Researcher: How does a nanobody grip a surface where leucines and isoleucines lie among charged side chains, which are costly to bury without partners? The target is a HigA2-like helix-turn-helix domain-containing protein from Cyanophyceae.

Target sequence: MTFEESSGNVFTDLGLSNADELFRRGKIGLQVLRILKQRNLKQHEISELLDIRQQALSHLMKEEFQRFSEGKLLIFLKRLNTEIT

Starting nanobody: EVQLVESGGGVVQPGGSLRLSCAASGFTISKYAMYWYRQAAGIERELIATIDRKGDVIYVDSVKGRFTISRDNSENTMYLQMNSLRAEDTGLYYCARDKSIISADYYWGQGTLVTVSS

Co-folded model of the target and the binder:
């Protein structure tokens, strides 16, 4: 049901040094997409809100979270979750 | 070329304060989101604070209310004011900038060491 219940961390299974960081990005990214789908915004509205070009938004909507840093994904989440100012 | 240089680290007692600086060159800091990370021994780097292009800030819960991120655009420098320091704040502190909008890679500084000990 919740985002956290479904997550696995394949990089930990492979012994990769940055596995936890990639896992966190996936969790944050899925939360961003969940909120975007609930808000029913048009693509240009999402681009303006998140301060990204539509090409970058396309990658986000395709769940290519590994293309975005943890910091950038947190900025997206804050802009979606909280005060719009 | 993009360079980030941290300074201001040192040894301080619990409850003390430090101000870290991140001097940037090769780009204008007001045009990019910037980050502070820290790394304690044996632990992965932890994102602790973010300032975006509009100046909006995000803090992780463990530092909220104690740390303040800011920037001085005229000096092209970002700051982290750290108050009410605790032993668990000990570590290397790094500033960072995204390499591009669709890249998960950062430009990193060399780090500045903060030691909080009695």
């Amino acid at each position: 049901m919740t985002f956290e219940e479904s997550s696995g961390n394949v990089f930990t299974d492979l012994g990769l040094s940055n596995a936890d960081e990639l896992f966190r990005r996936g969790k944050i990214g899925l939360q961003v997409l969940r909120i975007l789908k609930q808000r029913n915004l048009k693509q240009h509205e999402i681009s303006e809100l998140l301060d990204i070009r539509q090409q970058a938004l396309s990658h986000l909507m395709k769940e290519e979270f590994q293309r975005f840093s943890e910091g950038k994904l947190l900025i997206f989440l804050k802009r979606l979750n909280t005060e719009i100012t | 070329e993009v360079q980030l240089v941290e300074s201001g680290g040192g040894v301080v007692q619990p409850g003390g304060s430090l101000r870290l600086s991140c001097a940037a060159s090769g780009f204008t800091i007001s045009k990019y989101a910037m980050y502070w990370y820290r790394q304690a021994a044996g632990i992965e780097r932890e994102l602790i604070a973010t300032i975006d292009r509009k100046g909006d800030v995000i803090y992780v819960d463990s530092v909220k209310g104690r740390f303040t991120i800011s920037r001085d655009n005229s000096e092209n420098t970002m700051y982290l004011q750290m108050n009410s320091l605790r032993a668990e704040d000990t570590g290397l502190y790094y500033c960072a900038r995204d390499k591009s909008i669709i890249s998960a890679d950062y430009y990193w500084g060399q780090g500045t060491l903060v030691t909080v000990s009695s």

Modeller: Every structure and outcome here is a computed prediction, and none comes from an assay. Numbering runs sequentially along each chain, not by an antibody scheme. Each step is compared with the parent, the best design so far.

Researcher: Say whether R to H at position 53, in CDR2, raises predicted binding.

Modeller: It doesn't; binding is about flat, so the parent stays. A hydrogen bond and packing with target D51 replace the salt bridge, apparently an even trade.

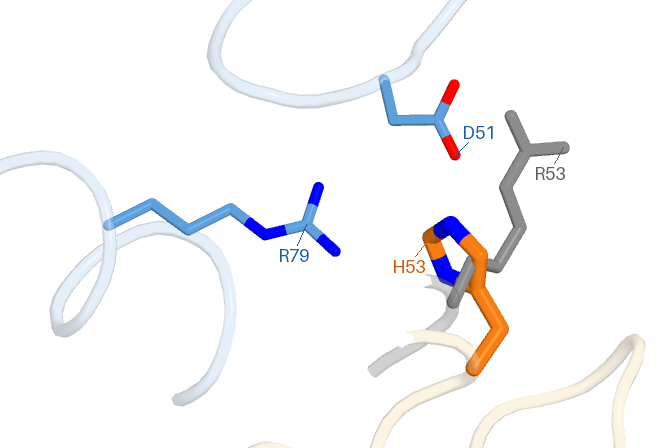
R to H at position 53 near target D51 and R79, with the old side chain gray, the new orange and target residues blue. Throughout, dashed lines are the polar contacts of just the one model drawn; the text counts only contacts that most of the models share.

Researcher: With I to K at position 58, S to P at 103 and A to L at 104, would the modelled hold be firmer?

Modeller: No, far weaker. In the parent, CDR2's I58 rests on target L74, I75 and K78, while CDR3's 103 and 104 hydrogen-bond backbone to backbone with target R67. The variant cannot be placed reliably, leaving the cause unclear.

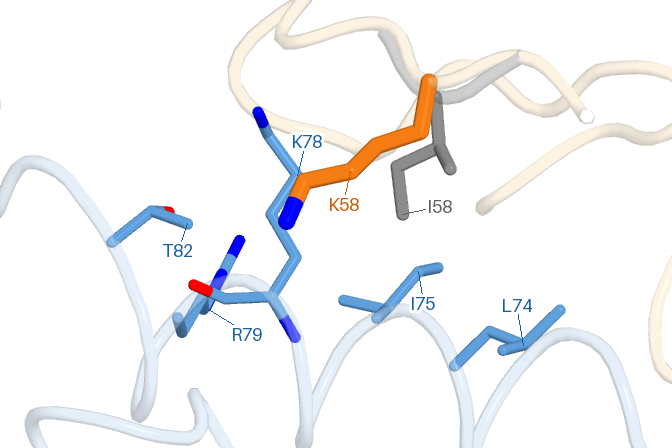
I to K at position 58, overlaid on the parent's pose near target L74, I75 and K78.

Researcher: Determine whether predicted binding rises after R to S at position 53, D to N at 98 and Y to K at 106.

Modeller: No, it falls steeply. Serine cannot keep the salt bridge to target D51, and CDR3's D98 and Y106 both meet target S69 in the parent. No trustworthy pose shows what replaces these contacts.

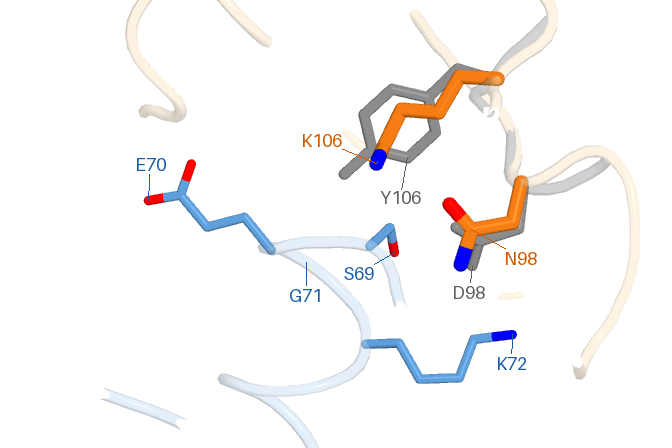
Y to K at position 106 and D to N at 98, overlaid on the parent's pose near target S69 and G71.

Researcher: Does A to P at position 104 raise predicted binding?

Modeller: It does, making a new parent. Proline trades the backbone hydrogen bond with target R67 for packing against it, and binder I102 gains contact with target Q55 and R67. The ring may steady CDR3 in a useful shape.

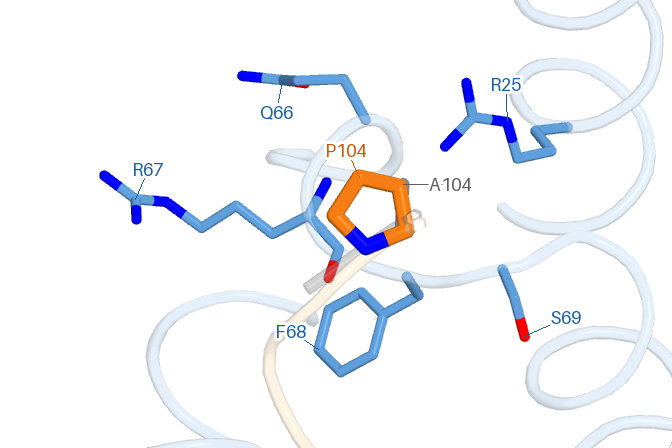
A to P at position 104, near target Q66 and R67.

Researcher: Would S to Y at position 103 tighten the modelled grip?

Modeller: No, it loosens greatly. The backbone bond to target R67 survives, but binder I102 slips off target Q55 and R67. Perhaps the bulky ring disturbs the loop.

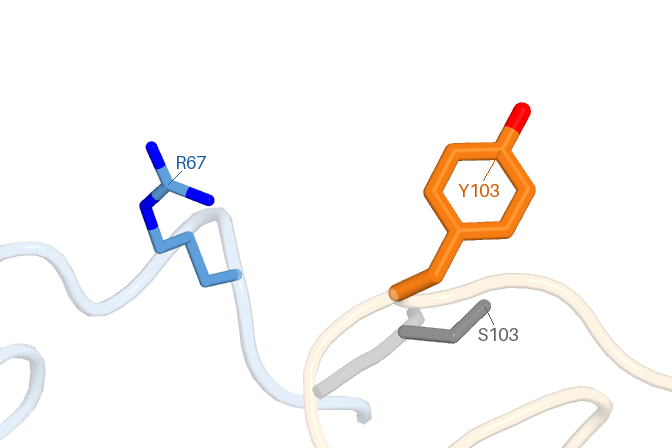
S to Y at position 103, beside target R67.

Researcher: Does computed binding rise after I to W at position 101, I to Q at 102 and P to Q at 104?

Modeller: No, it falls sharply. Where isoleucine only grazes the target, W101 lies against target R53 and A56. But Q102 loses the packing on target Q55, A56, H59 and R67, and Q104 leaves target R67 for R25. Those losses may outweigh the gains.

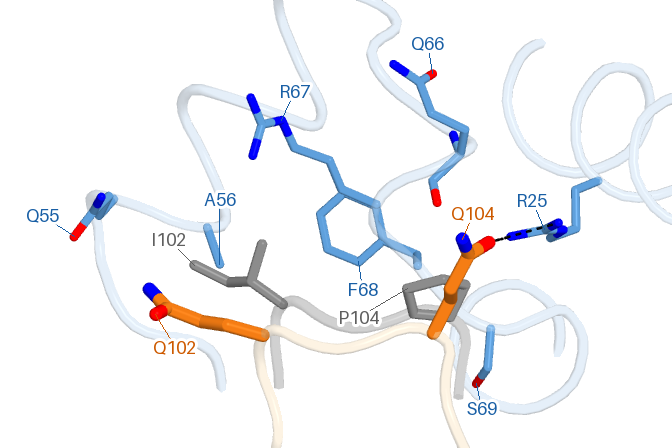
P to Q at position 104 and I to Q at 102, near target R25, Q55 and R67.

Researcher: Say whether I to M at position 101 raises predicted binding.

Modeller: It doesn't; binding is about level, and the parent stays. Methionine sits more snugly against target I52 and K72, suggesting that extra nonpolar contact alone buys little here.

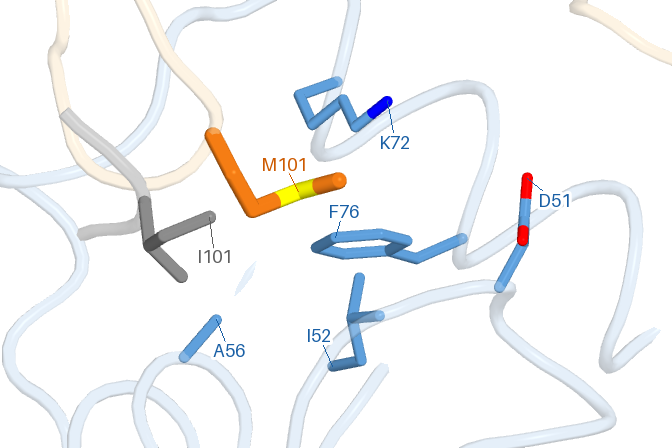
I to M at position 101, near target I52 and K72.

Researcher: With V to W at position 57 and S to E at 103, would the predicted hold be firmer?

Modeller: No, much weaker. CDR2's residue 57 keeps its backbone bond to target K78, as does 103 to target R67. Binder I102 again loses target Q55 and R67, hinting at the swap at 103, though tryptophan may contribute.

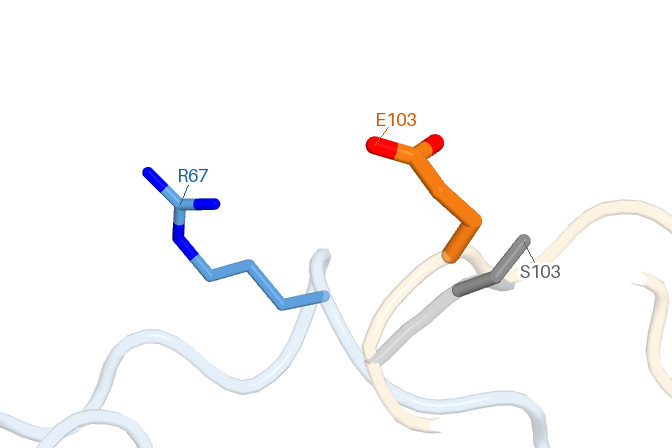
S to E at position 103, beside target R67.

Researcher: Determine whether modelled binding rises after D to E at position 52 and P to H at 104.

Modeller: No, it drops heavily. In CDR2, E52 preserves the packing on target I75 and salt bridge to R79. H104 leaves target R67 for R25 and the Q66 backbone, and binder I58 loses target L74. Removing proline is a plausible but unisolated cause.

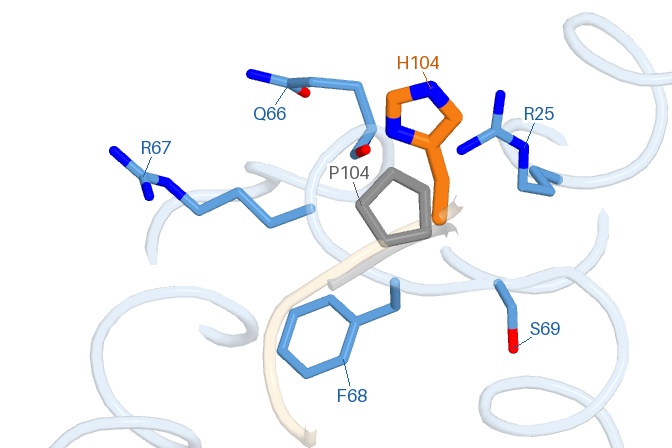
P to H at position 104, near target R25, Q66 and R67.

Researcher: Do Y to T at position 35 and P to Y at 104 raise predicted binding?

Modeller: They don't; they lower it greatly. CDR1's Y35 touches target G71 and I75 and bonds to the K72 backbone, whereas threonine finds no lasting partner. Y104 keeps contact with target R67 and adds a hydrogen bond, but the nanobody docks differently.

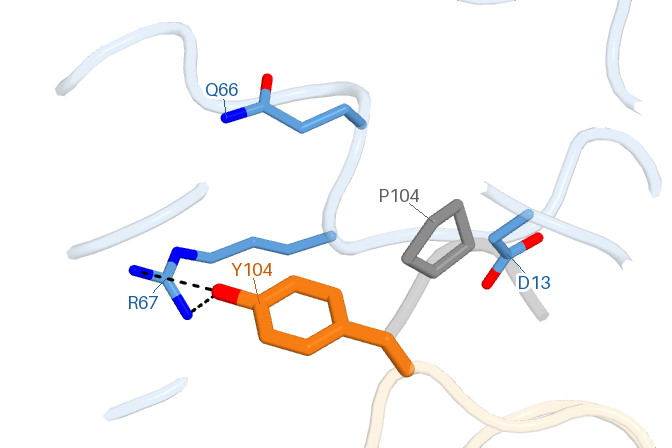
P to Y at position 104 near target Q66 and R67, with the parent overlaid on the new pose.

Researcher: Would T to L at position 50, with P to H at 104, strengthen the modelled hold?

Modeller: No, it weakens. CDR2's T50 only brushes target I75, while leucine presses on G71 and I75. Binder Y35 and I58 both lose that isoleucine, possibly through crowding, and H104 again shifts from target R67 to R25 and Q66.

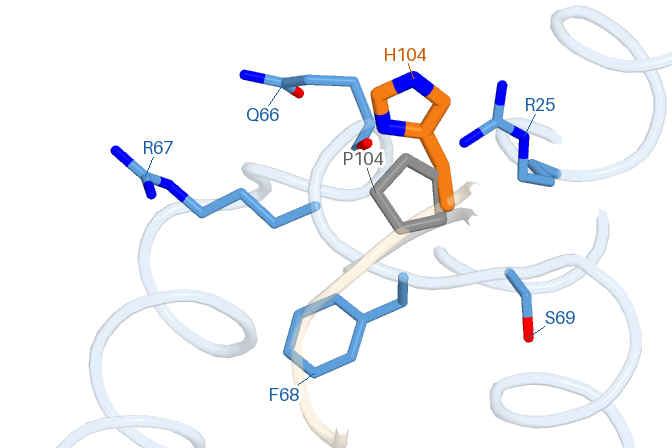
P to H at position 104, beside target R25, Q66 and R67.

Researcher: Does predicted binding rise after A to F at position 33 and I to E at 101?

Modeller: Yes, it rises, and both swaps enter the parent. Two glancing contacts fill out: CDR1's F33 lies on target K72 and I75, while E101 packs on target I52 and A56 and engages target R53 by salt bridge and backbone hydrogen bond. Aromatic packing and charge pairing could each help. Elsewhere, binder Y37 gains target E21, and binder E44 loses target R24.

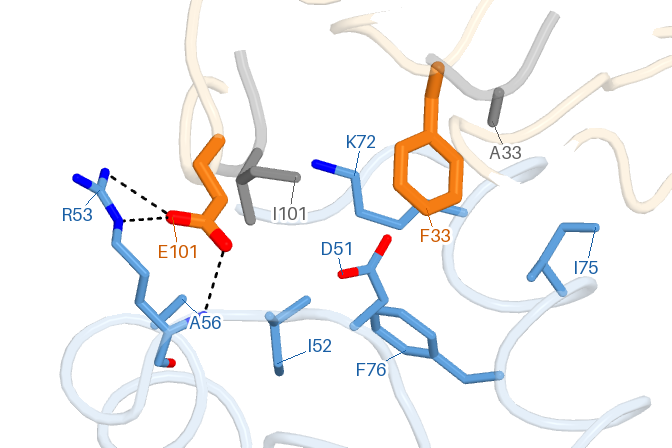
I to E at position 101 and A to F at 33, near target R53, K72 and I75.

Researcher: Say whether S to Y at position 100, in CDR3, raises computed binding.

Modeller: It doesn't; binding hardly moves, so serine stays. Serine skims target K72 and tyrosine makes no stable contact, suggesting a peripheral position.

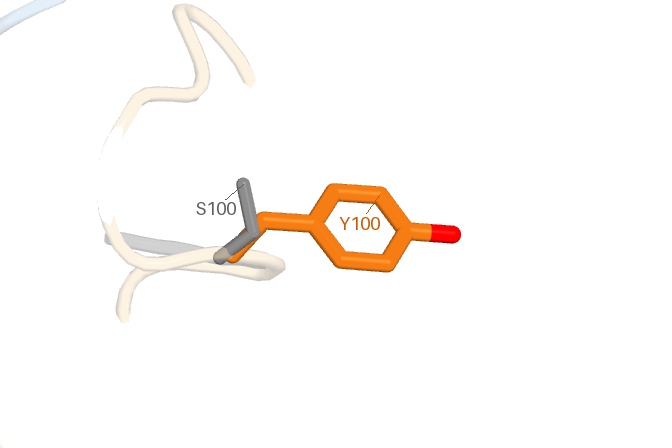
S to Y at position 100, with no target residue close enough to draw.

Researcher: With R to P at position 53, I to F at 58 and Y to E at 106, would the predicted grip be tighter?

Modeller: No, far looser. P53 gives up target D51, and F58 loses target K78. E106 forfeits hydrogen bonds to target E21 and R25 and puts negative charge near E21. Any of these could hurt.

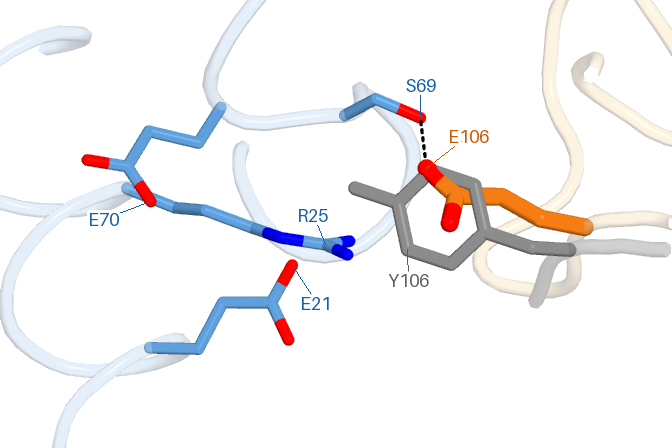
Y to E at position 106, near target E21, R25 and S69.

Researcher: Determine whether predicted binding rises after D to S at position 98, S to E at 103 and P to Y at 104.

Modeller: No, it falls a long way. S98 loses aspartate's hydrogen bond to target S69 and salt bridge to K72. E103 loses the backbone bond to target R67, and Y104 exchanges a bond to target R25 for contact with Q66. CDR3 seems to shed several anchors together.

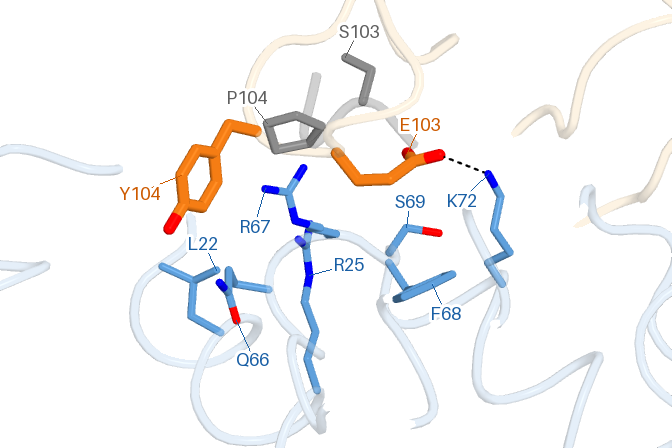
P to Y at position 104 and S to E at 103, near target R25, Q66 and R67.

Researcher: Do I to L at position 58 and I to N at 102 raise modelled binding?

Modeller: They don't; it drops sharply. L58 keeps the same partners, but N102 loses target A56, R67 and F68, retaining H59 and bonding to Q55. Lost nonpolar packing at 102 is the likelier cause, though neither swap appears alone.

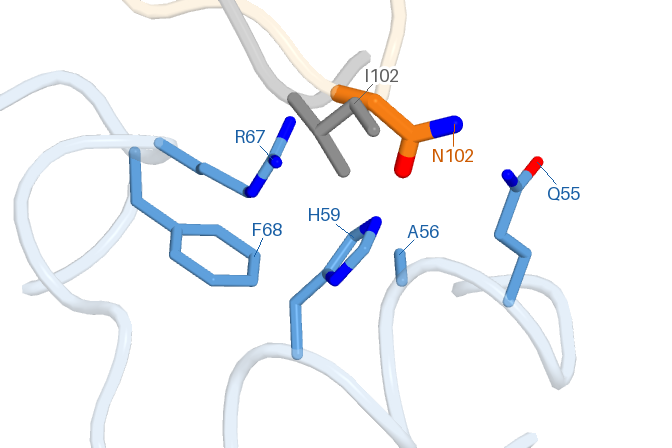
I to N at position 102, near target Q55, A56 and H59.

Researcher: With D to A at position 52, K to R at 54 and Y to K at 106, would the predicted hold be firmer?

Modeller: Yes, firmer, and all three carry forward. CDR2's R54 adds a salt bridge to target D51 and a bond to the E48 backbone. That may outweigh A52 losing the bridge to target R79, and K106 losing target E21 and R25 while bonding to S69. Their contributions cannot be separated.

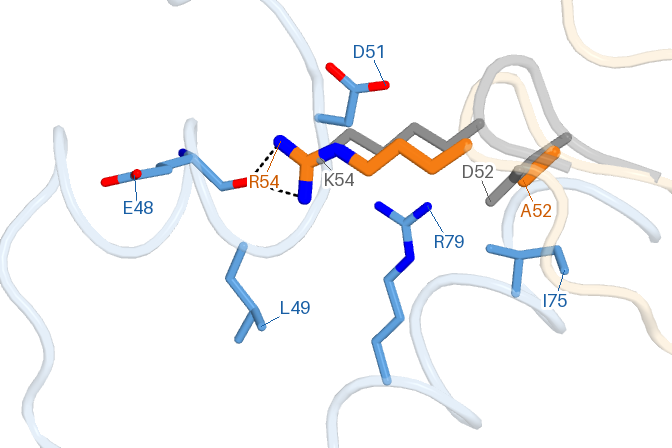
K to R at position 54 and D to A at 52, near target E48, D51 and R79.

Researcher: Which design is best overall?

Modeller: That last one, predicted to bind far better than the start. It carries F33, A52, R54, E101, P104 and K106.

Final sequence: EVQLVESGGGVVQPGGSLRLSCAASGFTISKYFMYWYRQAAGIERELIATIARRGDVIYVDSVKGRFTISRDNSENTMYLQMNSLRAEDTGLYYCARDKSEISPDKYWGQGTLVTVSS

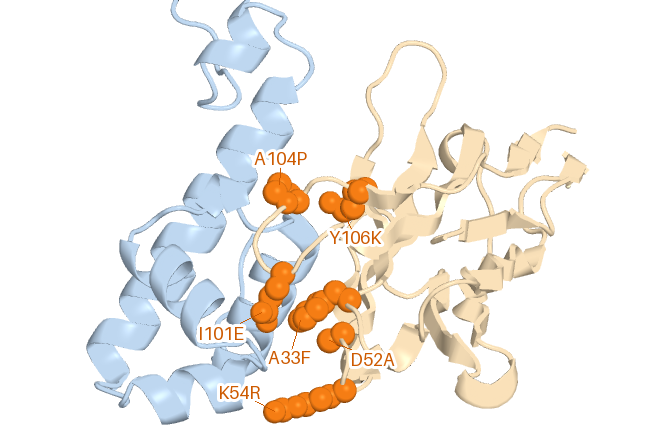
The final complex, with the target pale blue, the binder pale orange and side chains that differ from the start as orange spheres.

Researcher: What does this target want from a binder?

Modeller: The predictions favor nonpolar cover for the target helix around G71, L74 and I75, supplied by binder F33, Y35 and I58. Around it they favor matched charges: binder R53 and R54 with target D51, binder D56 with target R79, binder D98 with target K72, and binder E101 with target R53. In CDR3, they favor hydrophobic I102 against target A56 and H59, then small S103 and rigid P104 along target R67.

They disfavor tyrosine at 103. Less certainly, since those swaps come in combinations, they argue against glutamate at 103 or 106, a polar 102, shrinking Y35 and replacing P104.